A nanobody against a glycoside hydrolase family 81 protein from Mycenaceae

The surface we will look at brings together one face of a helix, an exposed strand, an acidic loop and a threonine-rich turn. It belongs to a glycoside hydrolase family 81 protein from Mycenaceae, possibly a single domain of it, and the binder covering it was a nanobody. Nothing here was measured in a laboratory: the structures and binding effects are all computational predictions.

Target sequence: MYTNPPTFCPNMRFTIFASALFAAVGLVHAADDRLLFTIPAGDSMDKFTADFTDACTNWQPALDQGLTFVEALVEPGDFSGKNADTEAKIVCSFTDGTTIETFTNDVAASLGATPA

Starting nanobody: QVQLQESGGGLVAAGGSLRLSCAASGNTFGIIVMGWYRQAPGKERELVASISRDGIAQYADSVKGRFTISRDNAKNTVYLAMASLKPEDTAVYYCAAIKPKELSPSGSILKVDQYWGQGTQVTVSS

Here is the predicted structure of the unmutated complex.
């Protein structure tokens, strides 16, 4: 669950109210590691999803580090749920067994997707 | 809370084949990746092959074309078919399973736990 802009707590005291609202916005933004990209011109979302997944799983810099593939996610649309034909929220991640390392920007760039 | 049991190791001549098996038991719900690592004497453990729950496989360059990973979801078991074995494939082979430890609000994986089997020896004689 992302946050904040829709979250409001009416029982807060005046001072606490302002602080809680500000903190909730910051927490949601920090926890969402998906990045928003415009898919390559001429691609369908299905094609981009297949290409991103294949490029991510075979990402040679991650393989060279001996990292294990975790996930490639493509969710059509922007963070407001609009532009589902042309934009996607994406993640490409690998692990060393404890921590997650992402290659999302590099993989997207290799396919001609651009930050939105 | 995940137990992994390897089998199928042994001694084989160069050019030969072996098939490793790894059965997962215990709290296996949510395993997203299973795979095989190996460790030769005096070397660090290295990834050999992994397979996601969706069937996406990954291979180390040194084994591509010779090894095939597969899985049987009904049995929570993964297999490593090893062909054209070379003396440099000699190692203890460990099964591993990866589960999410922490998810983002959107459901992406932020942290994992990795579980290990006890290992099975593969020895390839020249």
């Amino acid at each position: 669950m992302y946050t904040n802009p829709p979250t409001f707590c009416p029982n807060m005291r005046f001072t606490i109210f302002a602080s809680a609202l500000f903190a909730a916005v910051g927490l949601v933004h920090a926890a969402d590691d998906r990045l928003l990209f415009t898919i390559p011109a001429g691609d369908s979302m299905d094609k981009f999803t297949a290409d991103f997944t294949d490029a991510c799983t075979n990402w040679q810099p991650a393989l060279d580090q001996g990292l294990t593939f975790v996930e490639a996610l493509v969710e059509p649309g922007d963070f407001s749920g609009k532009n589902a034909d042309t934009e996607a929220k994406i993640v490409c991640s690998f692990t060393d067994g404890t921590t997650i390392e992402t290659f999302t920007n590099d993989v997207a760039a290799s396919l001609g997707a651009t930050p939105a | 809370q995940v137990q992994l049991q390897e089998s199928g190791g042994g001694l084989v001549a160069a050019g030969g084949s072996l098939r490793l098996s790894c059965a997962a038991s215990g709290n296996t719900f949510g395993i997203i990746v299973m795979g095989w690592y190996r460790q030769a004497p005096g070397k660090e453990r290295e990834l050999v092959a992994s397979i996601s729950r969706d069937g996406i496989a990954q291979y180390a360059d040194s084994v591509k074309g010779r090894f095939t990973i597969s899985r049987d979801n009904a049995k929570n078991t993964v297999y490593l078919a090893m062909a054209s074995l070379k003396p440099e494939d000699t190692a203890v082979y460990y099964c591993a399973a990866i589960k999410p430890k922490e998810l983002s609000p959107s459901g992406s994986i932020l942290k994992v736990d990795q579980y290990w089997g006890q290992g099975t020896q593969v020895t390839v004689s020249s």

Numbering runs sequentially along each chain and follows no antibody scheme. At the start, the binder's CDR2 lay across the target's helix and strand, with Q58 hydrogen-bonded to the backbone of target L67 and F69. Framework residues Y37 and D61 bonded to target T68 and Q60. CDR3 reached from the target's D33 and R34, past V70 and E71, to the turn at T95 to T98.

In each round, a script made two substitutions in the best binder so far, which we will call the reference.

Round 1. Predicted binding after I32F and V112Y deteriorated sharply. Binder V112 had nestled against target T95, G97 and T98, while I32 only grazed V70. The variant could not be placed reliably on the target. Tyrosine may have been too large for the turn, though the phenylalanine could also have been responsible.

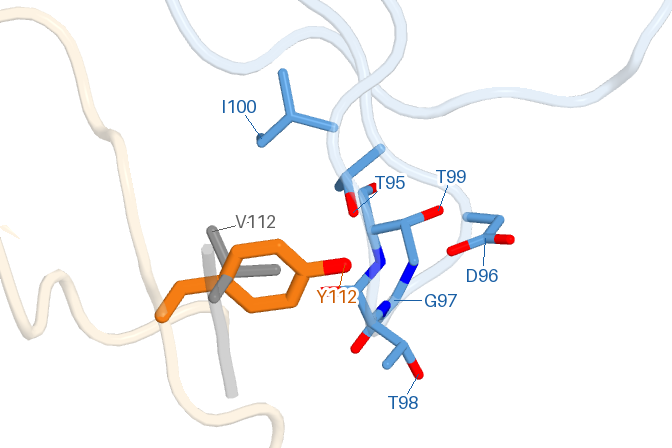
V112Y laid onto the earlier pose near target T95 to I100, with the old side chain gray, the new one orange and target residues blue. Each close-up shows one of several predicted models, with close polar atoms joined by dashes; some don't hold up in repeat predictions, and the text doesn't count them.

Round 2. Introducing S104I and S106Y decreased the predicted affinity. Binder S106 had hydrogen-bonded to target R34, whereas tyrosine merely brushed A30 to D32; position 104 stayed marginal. The binder shifted, gaining contacts with target V70, F69 and I100 but losing its D61 bond to Q60 and its I98 contact with T68. The trade was apparently a poor one.

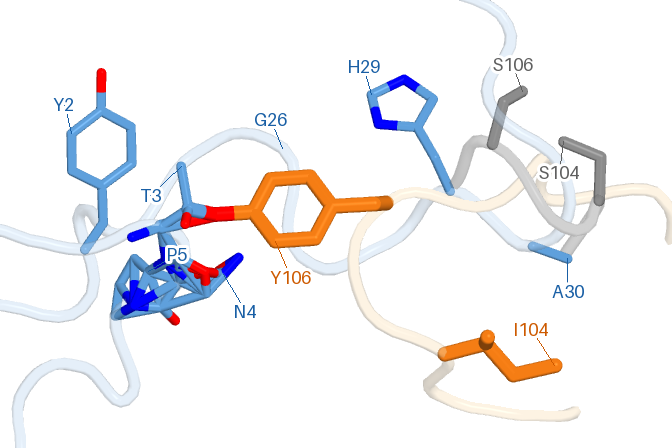
S106Y and S104I near target G26, H29 and A30, with the old binder laid onto the new pose.

Round 3. The predicted effect of S108T and L110G was neutral. Threonine kept serine's hydrogen bond to target D33 and added contact with E71 and S93, while the glycine made a backbone bond to target I100. The pose moved, however, and the binder let go of target L63 and Q60. Gains and losses seemed to cancel, and the starting design remained the reference.

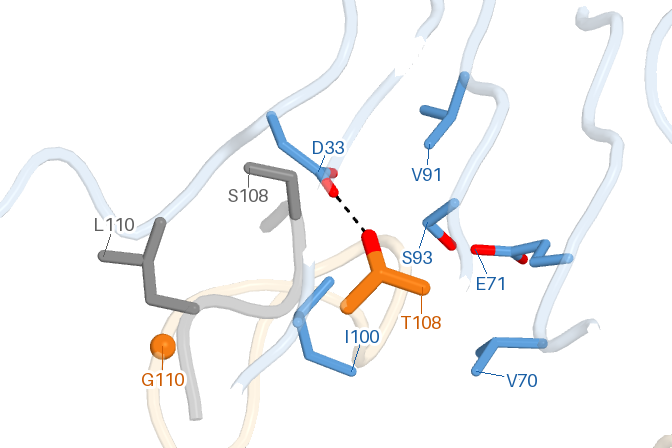
S108T and L110G among target D33, E71, S93 and I100, with the old binder laid onto the new pose.

Round 4. Grafting S50G and I98S onto the reference greatly loosened its predicted grip. Binder I98 had rested against target T68, with S50 at the edge of the same residue. No dependable pose emerged. Shrinking both side chains may have removed support for the target strand or unsettled the nanobody's own loops.

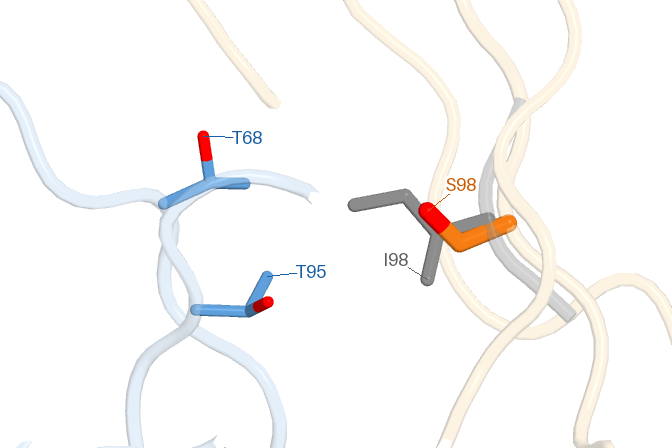
I98S laid onto the earlier pose beside target T68 and T95.

Round 5. Binding after I56L and L110I was predicted to improve. At binder position 56, leucine kept the contact with target F69 and exchanged T57 for T53, one helical turn away. Position 110 made only glancing contacts before and after. Leucine branches farther from the backbone and may have fitted better between helix and aromatic ring, although neither change was tested alone. Both were carried into the new reference.

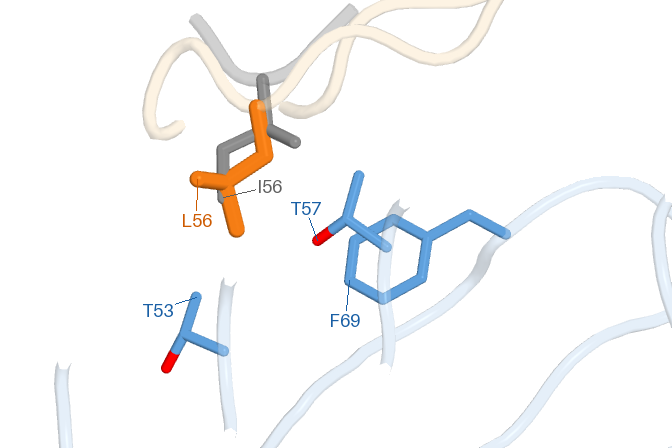
I56L beside target T53, T57 and F69.

Round 6. Introducing S106I and S108R increased the predicted affinity. In the reference, both serines had hydrogen-bonded to target D33. Now I106 lay against target D32, and R108 formed salt bridges with D33 and E71. A long, positive side chain suits two neighboring carboxylates, which plausibly outweighed binder I109 losing its hold on target V70 and E71 as the pose shifted. This variant became the reference.

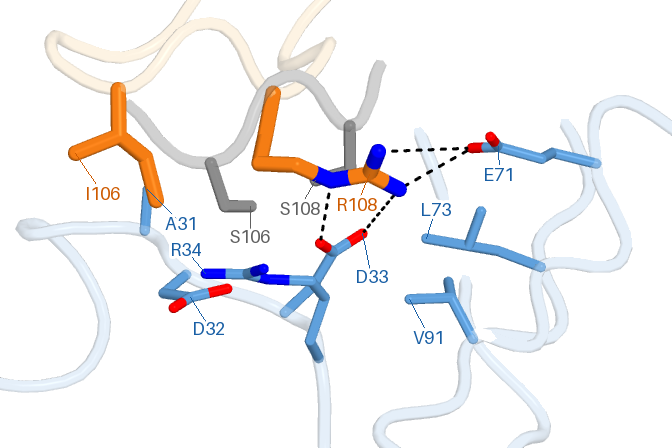
S108R and S106I among target D32, D33, R34 and E71.

Round 7. The computed effect of R108L and I110F was strongly negative. Leucine touched target D33 and V91 but could form neither salt bridge, and phenylalanine reached target H29. Binder I109 regained its backbone bond to E71, while Q58 lost side-chain contact with F69. The new contacts apparently could not replace the charge pairing.

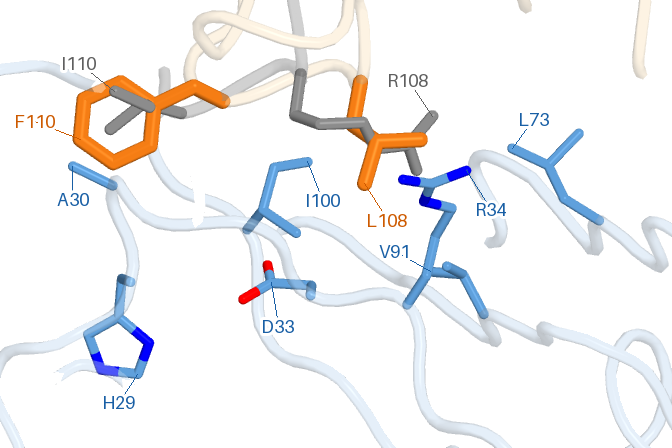
R108L and I110F near target H29, D33, V91 and I100.

Round 8. Grafting R108M and D113A onto the reference weakened its predicted hold considerably. Methionine still lay against target D33, but both salt bridges were gone. Binder position 113 only skimmed target G97 either way. Since methionine offers much of arginine's reach without its charge, this suggested that the charge mattered, though D113A may have contributed.

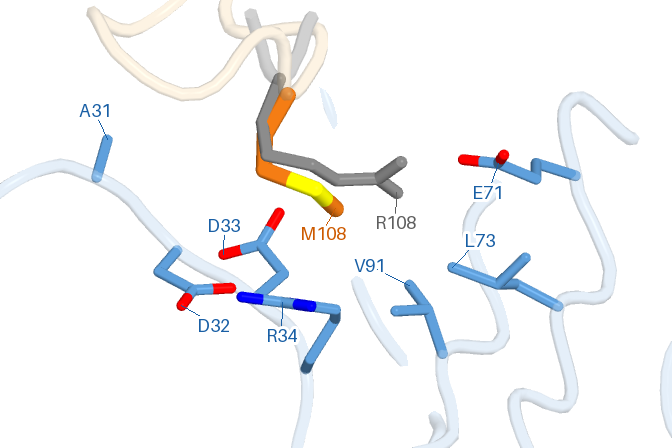
R108M near target D32, D33 and E71.

Round 9. Modelled binding after Y59D and V112D deteriorated severely, leaving no trustworthy pose. Binder V112 had fitted against the target's turn and shared a backbone hydrogen bond with T98, while Y59 had hardly reached L63. Aspartate at 112 would be costly to bury, and both new negative charges approached an already acidic target.

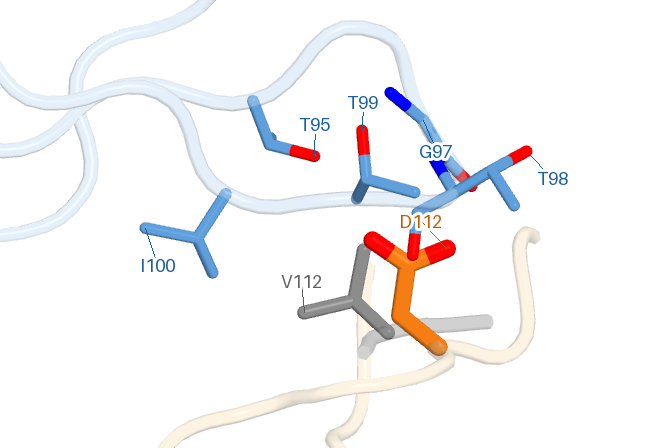
V112D laid onto the earlier pose beside target T95, G97, T98 and I100.

Round 10. Introducing I109L and V112L left the predicted affinity about the same. Binder position 109 stayed against target I100. L112 kept T95, T98 and the backbone bond, exchanging G97 for I100, while binder I98 lost contact with T68. Similar aliphatic side chains thus seemed acceptable here, but the reference was retained.

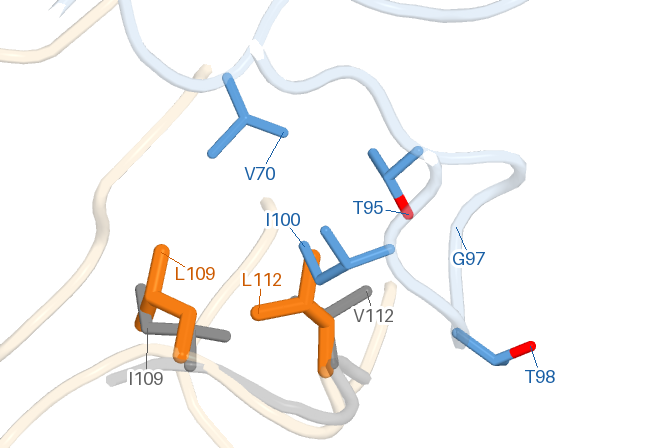
V112L and I109L near target T95, T98 and I100, with the old binder laid onto the new pose.

Round 11. The predicted effect of V33P and S104L was markedly negative. Proline pressed against target T68, where valine had only skirted the strand. Leucine touched target A31 but gave up serine's hydrogen bond to its backbone. The pose shifted and binder Q58 lost its bonds to the L67 and F69 backbone, a likely source of the damage.

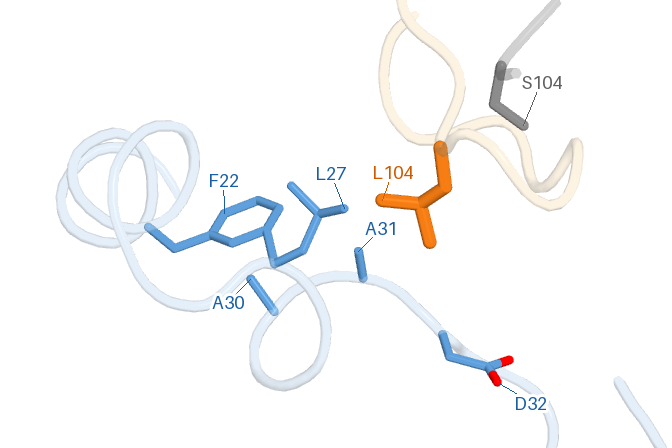
S104L near target A30, A31 and D32.

Round 12. Grafting S104K and I109V onto the reference substantially loosened its modelled grip. Lysine lost the bond to target A31 and only brushed V28 and H29, while valine left I100 for A31. In the shifted pose, binder R108 lost its salt bridge to E71, and binder D54 came close to that same glutamate. An attraction had probably given way to a repulsion.

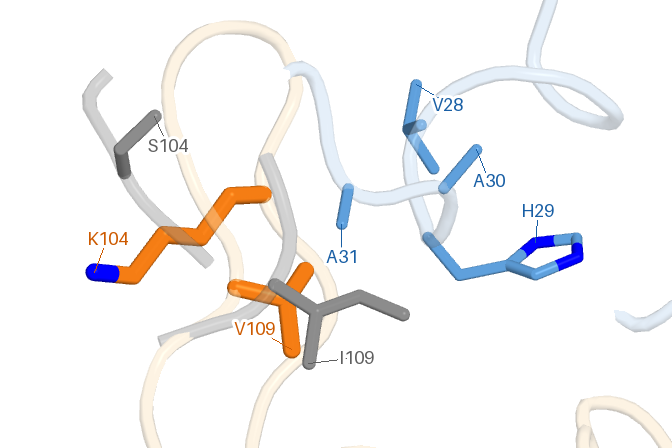
S104K and I109V near target V28 to A31, with the old binder laid onto the new pose.

Round 13. Predicted binding after S50H and K111Y fell steeply. Both residues gained contact, histidine with target T68 and F69 and tyrosine with T99, where their predecessors had scarcely met the target. Yet binder Q58 lost both backbone bonds and its contact with T68. The histidine may have crowded it off the strand.

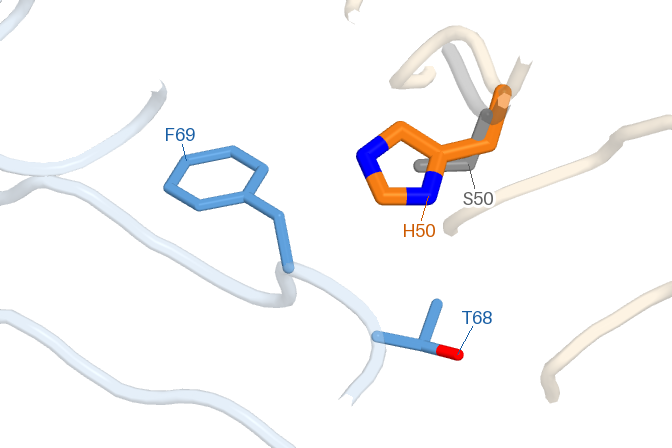
S50H beside target T68 and F69.

Round 14. Introducing S50Y and I109V lowered the predicted affinity. Tyrosine reached target F69 and hydrogen-bonded to T57, while the shorter valine nearly lost I100. The binder moved: its Y37 exchanged a bond to T68 for one to the F69 backbone, and its L56 left T53 and F69. Again, bulk at position 50 appeared to displace useful neighbors.

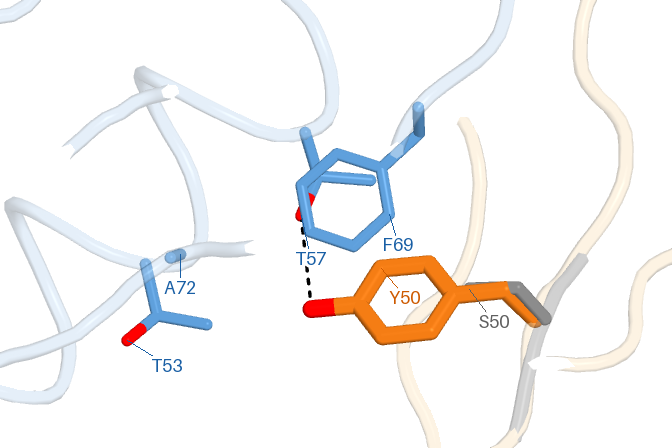
S50Y near target T53, T57 and F69, with the old binder laid onto the new pose.

Round 15. The effect of V33R and V112S on computed binding was heavily negative. Neither new residue held a lasting contact, so position 112 lost both its fit against the target's turn and its backbone bond to T98. The pose shifted and binder Q58 lost its hold on L63, L67 and T68. Serine may have been too small and polar, or arginine too large beside the strand.

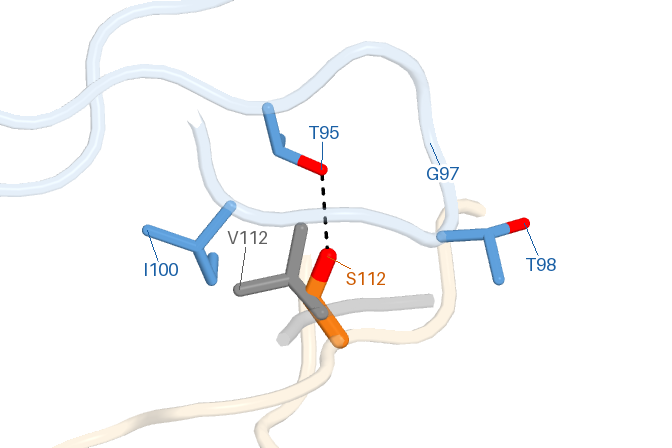
V112S near target T95, G97, T98 and I100, with the old binder laid onto the new pose.

Round 16. Grafting A57T and R108G onto the reference loosened its predicted grip. Binder position 57 remained at the fringe of target T57. Glycine kept none of arginine's contacts with target D33 and E71, and the pose moved. The lost salt bridges were the likely cause, but the contacts did not explain why the drop was smaller than with leucine or methionine.

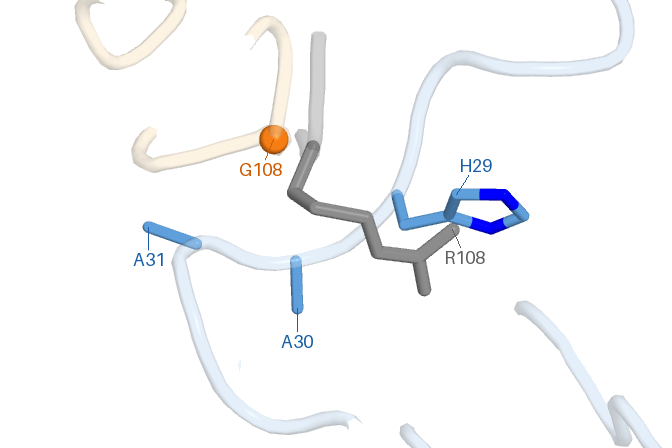
R108G near target H29, A30 and A31, with the old binder laid onto the new pose.

Round 17. Binding after S50K and L56I was predicted to deteriorate greatly. Lysine hydrogen-bonded to target T68, while binder Y37 lost its own bond to that residue and Q58 lost L63 and L67. The restored isoleucine touched target T57 in place of T53 and F69. Lysine may have competed with Y37, but the reversal at 56 could share the blame.

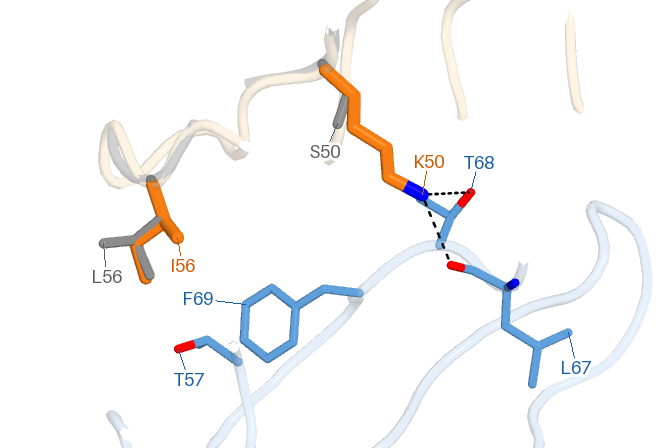
L56I and S50K near target T57, L67, T68 and F69.

The best design overall was the one from round 6, carrying I56L, S106I, S108R and L110I. It had a confidently modelled interface and was predicted to bind far better than the start.

Final nanobody: QVQLQESGGGLVAAGGSLRLSCAASGNTFGIIVMGWYRQAPGKERELVASISRDGLAQYADSVKGRFTISRDNAKNTVYLAMASLKPEDTAVYYCAAIKPKELSPIGRIIKVDQYWGQGTQVTVSS

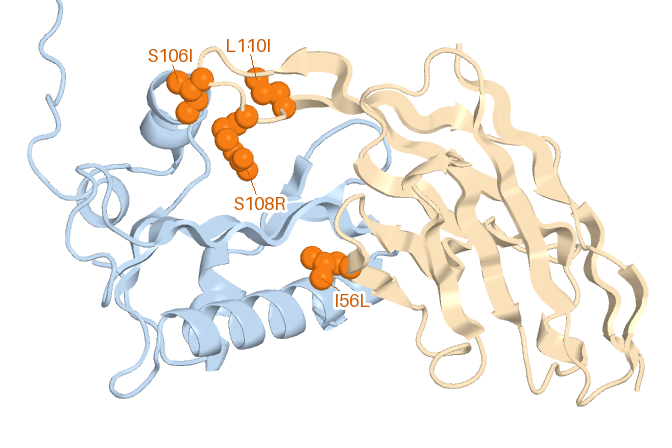
The whole final complex, with the target pale blue, the binder pale orange and the side chains that differ from the start as orange spheres.

So what does this target want from a binder? Substitutions came in pairs, so the lessons for single positions are inferences. Along the target's strand and helix, the predictions favored Q58 bonded to the L67 and F69 backbone, Y37 bonded to T68, I98 beside it, and leucine at 56 between T53 and F69. Nearby, they favored keeping serine at binder position 50 and valine at 33.

At the target's acidic patch, the predictions favored arginine at 108, bridging D33 and E71, accompanied by isoleucine at 106 against D32 and serine at 104 bonded to A31. At the turn from T95 to I100, they favored medium aliphatic side chains: valine or leucine at binder position 112, and isoleucine or leucine at 109.

They argued against removing the positive charge at 108, placing an aromatic, acidic or small polar residue at 112, and shortening 109 to valine. They also disfavored both glycine and bulky residues at 50, where the contacts a larger side chain gained came with the loss of established ones.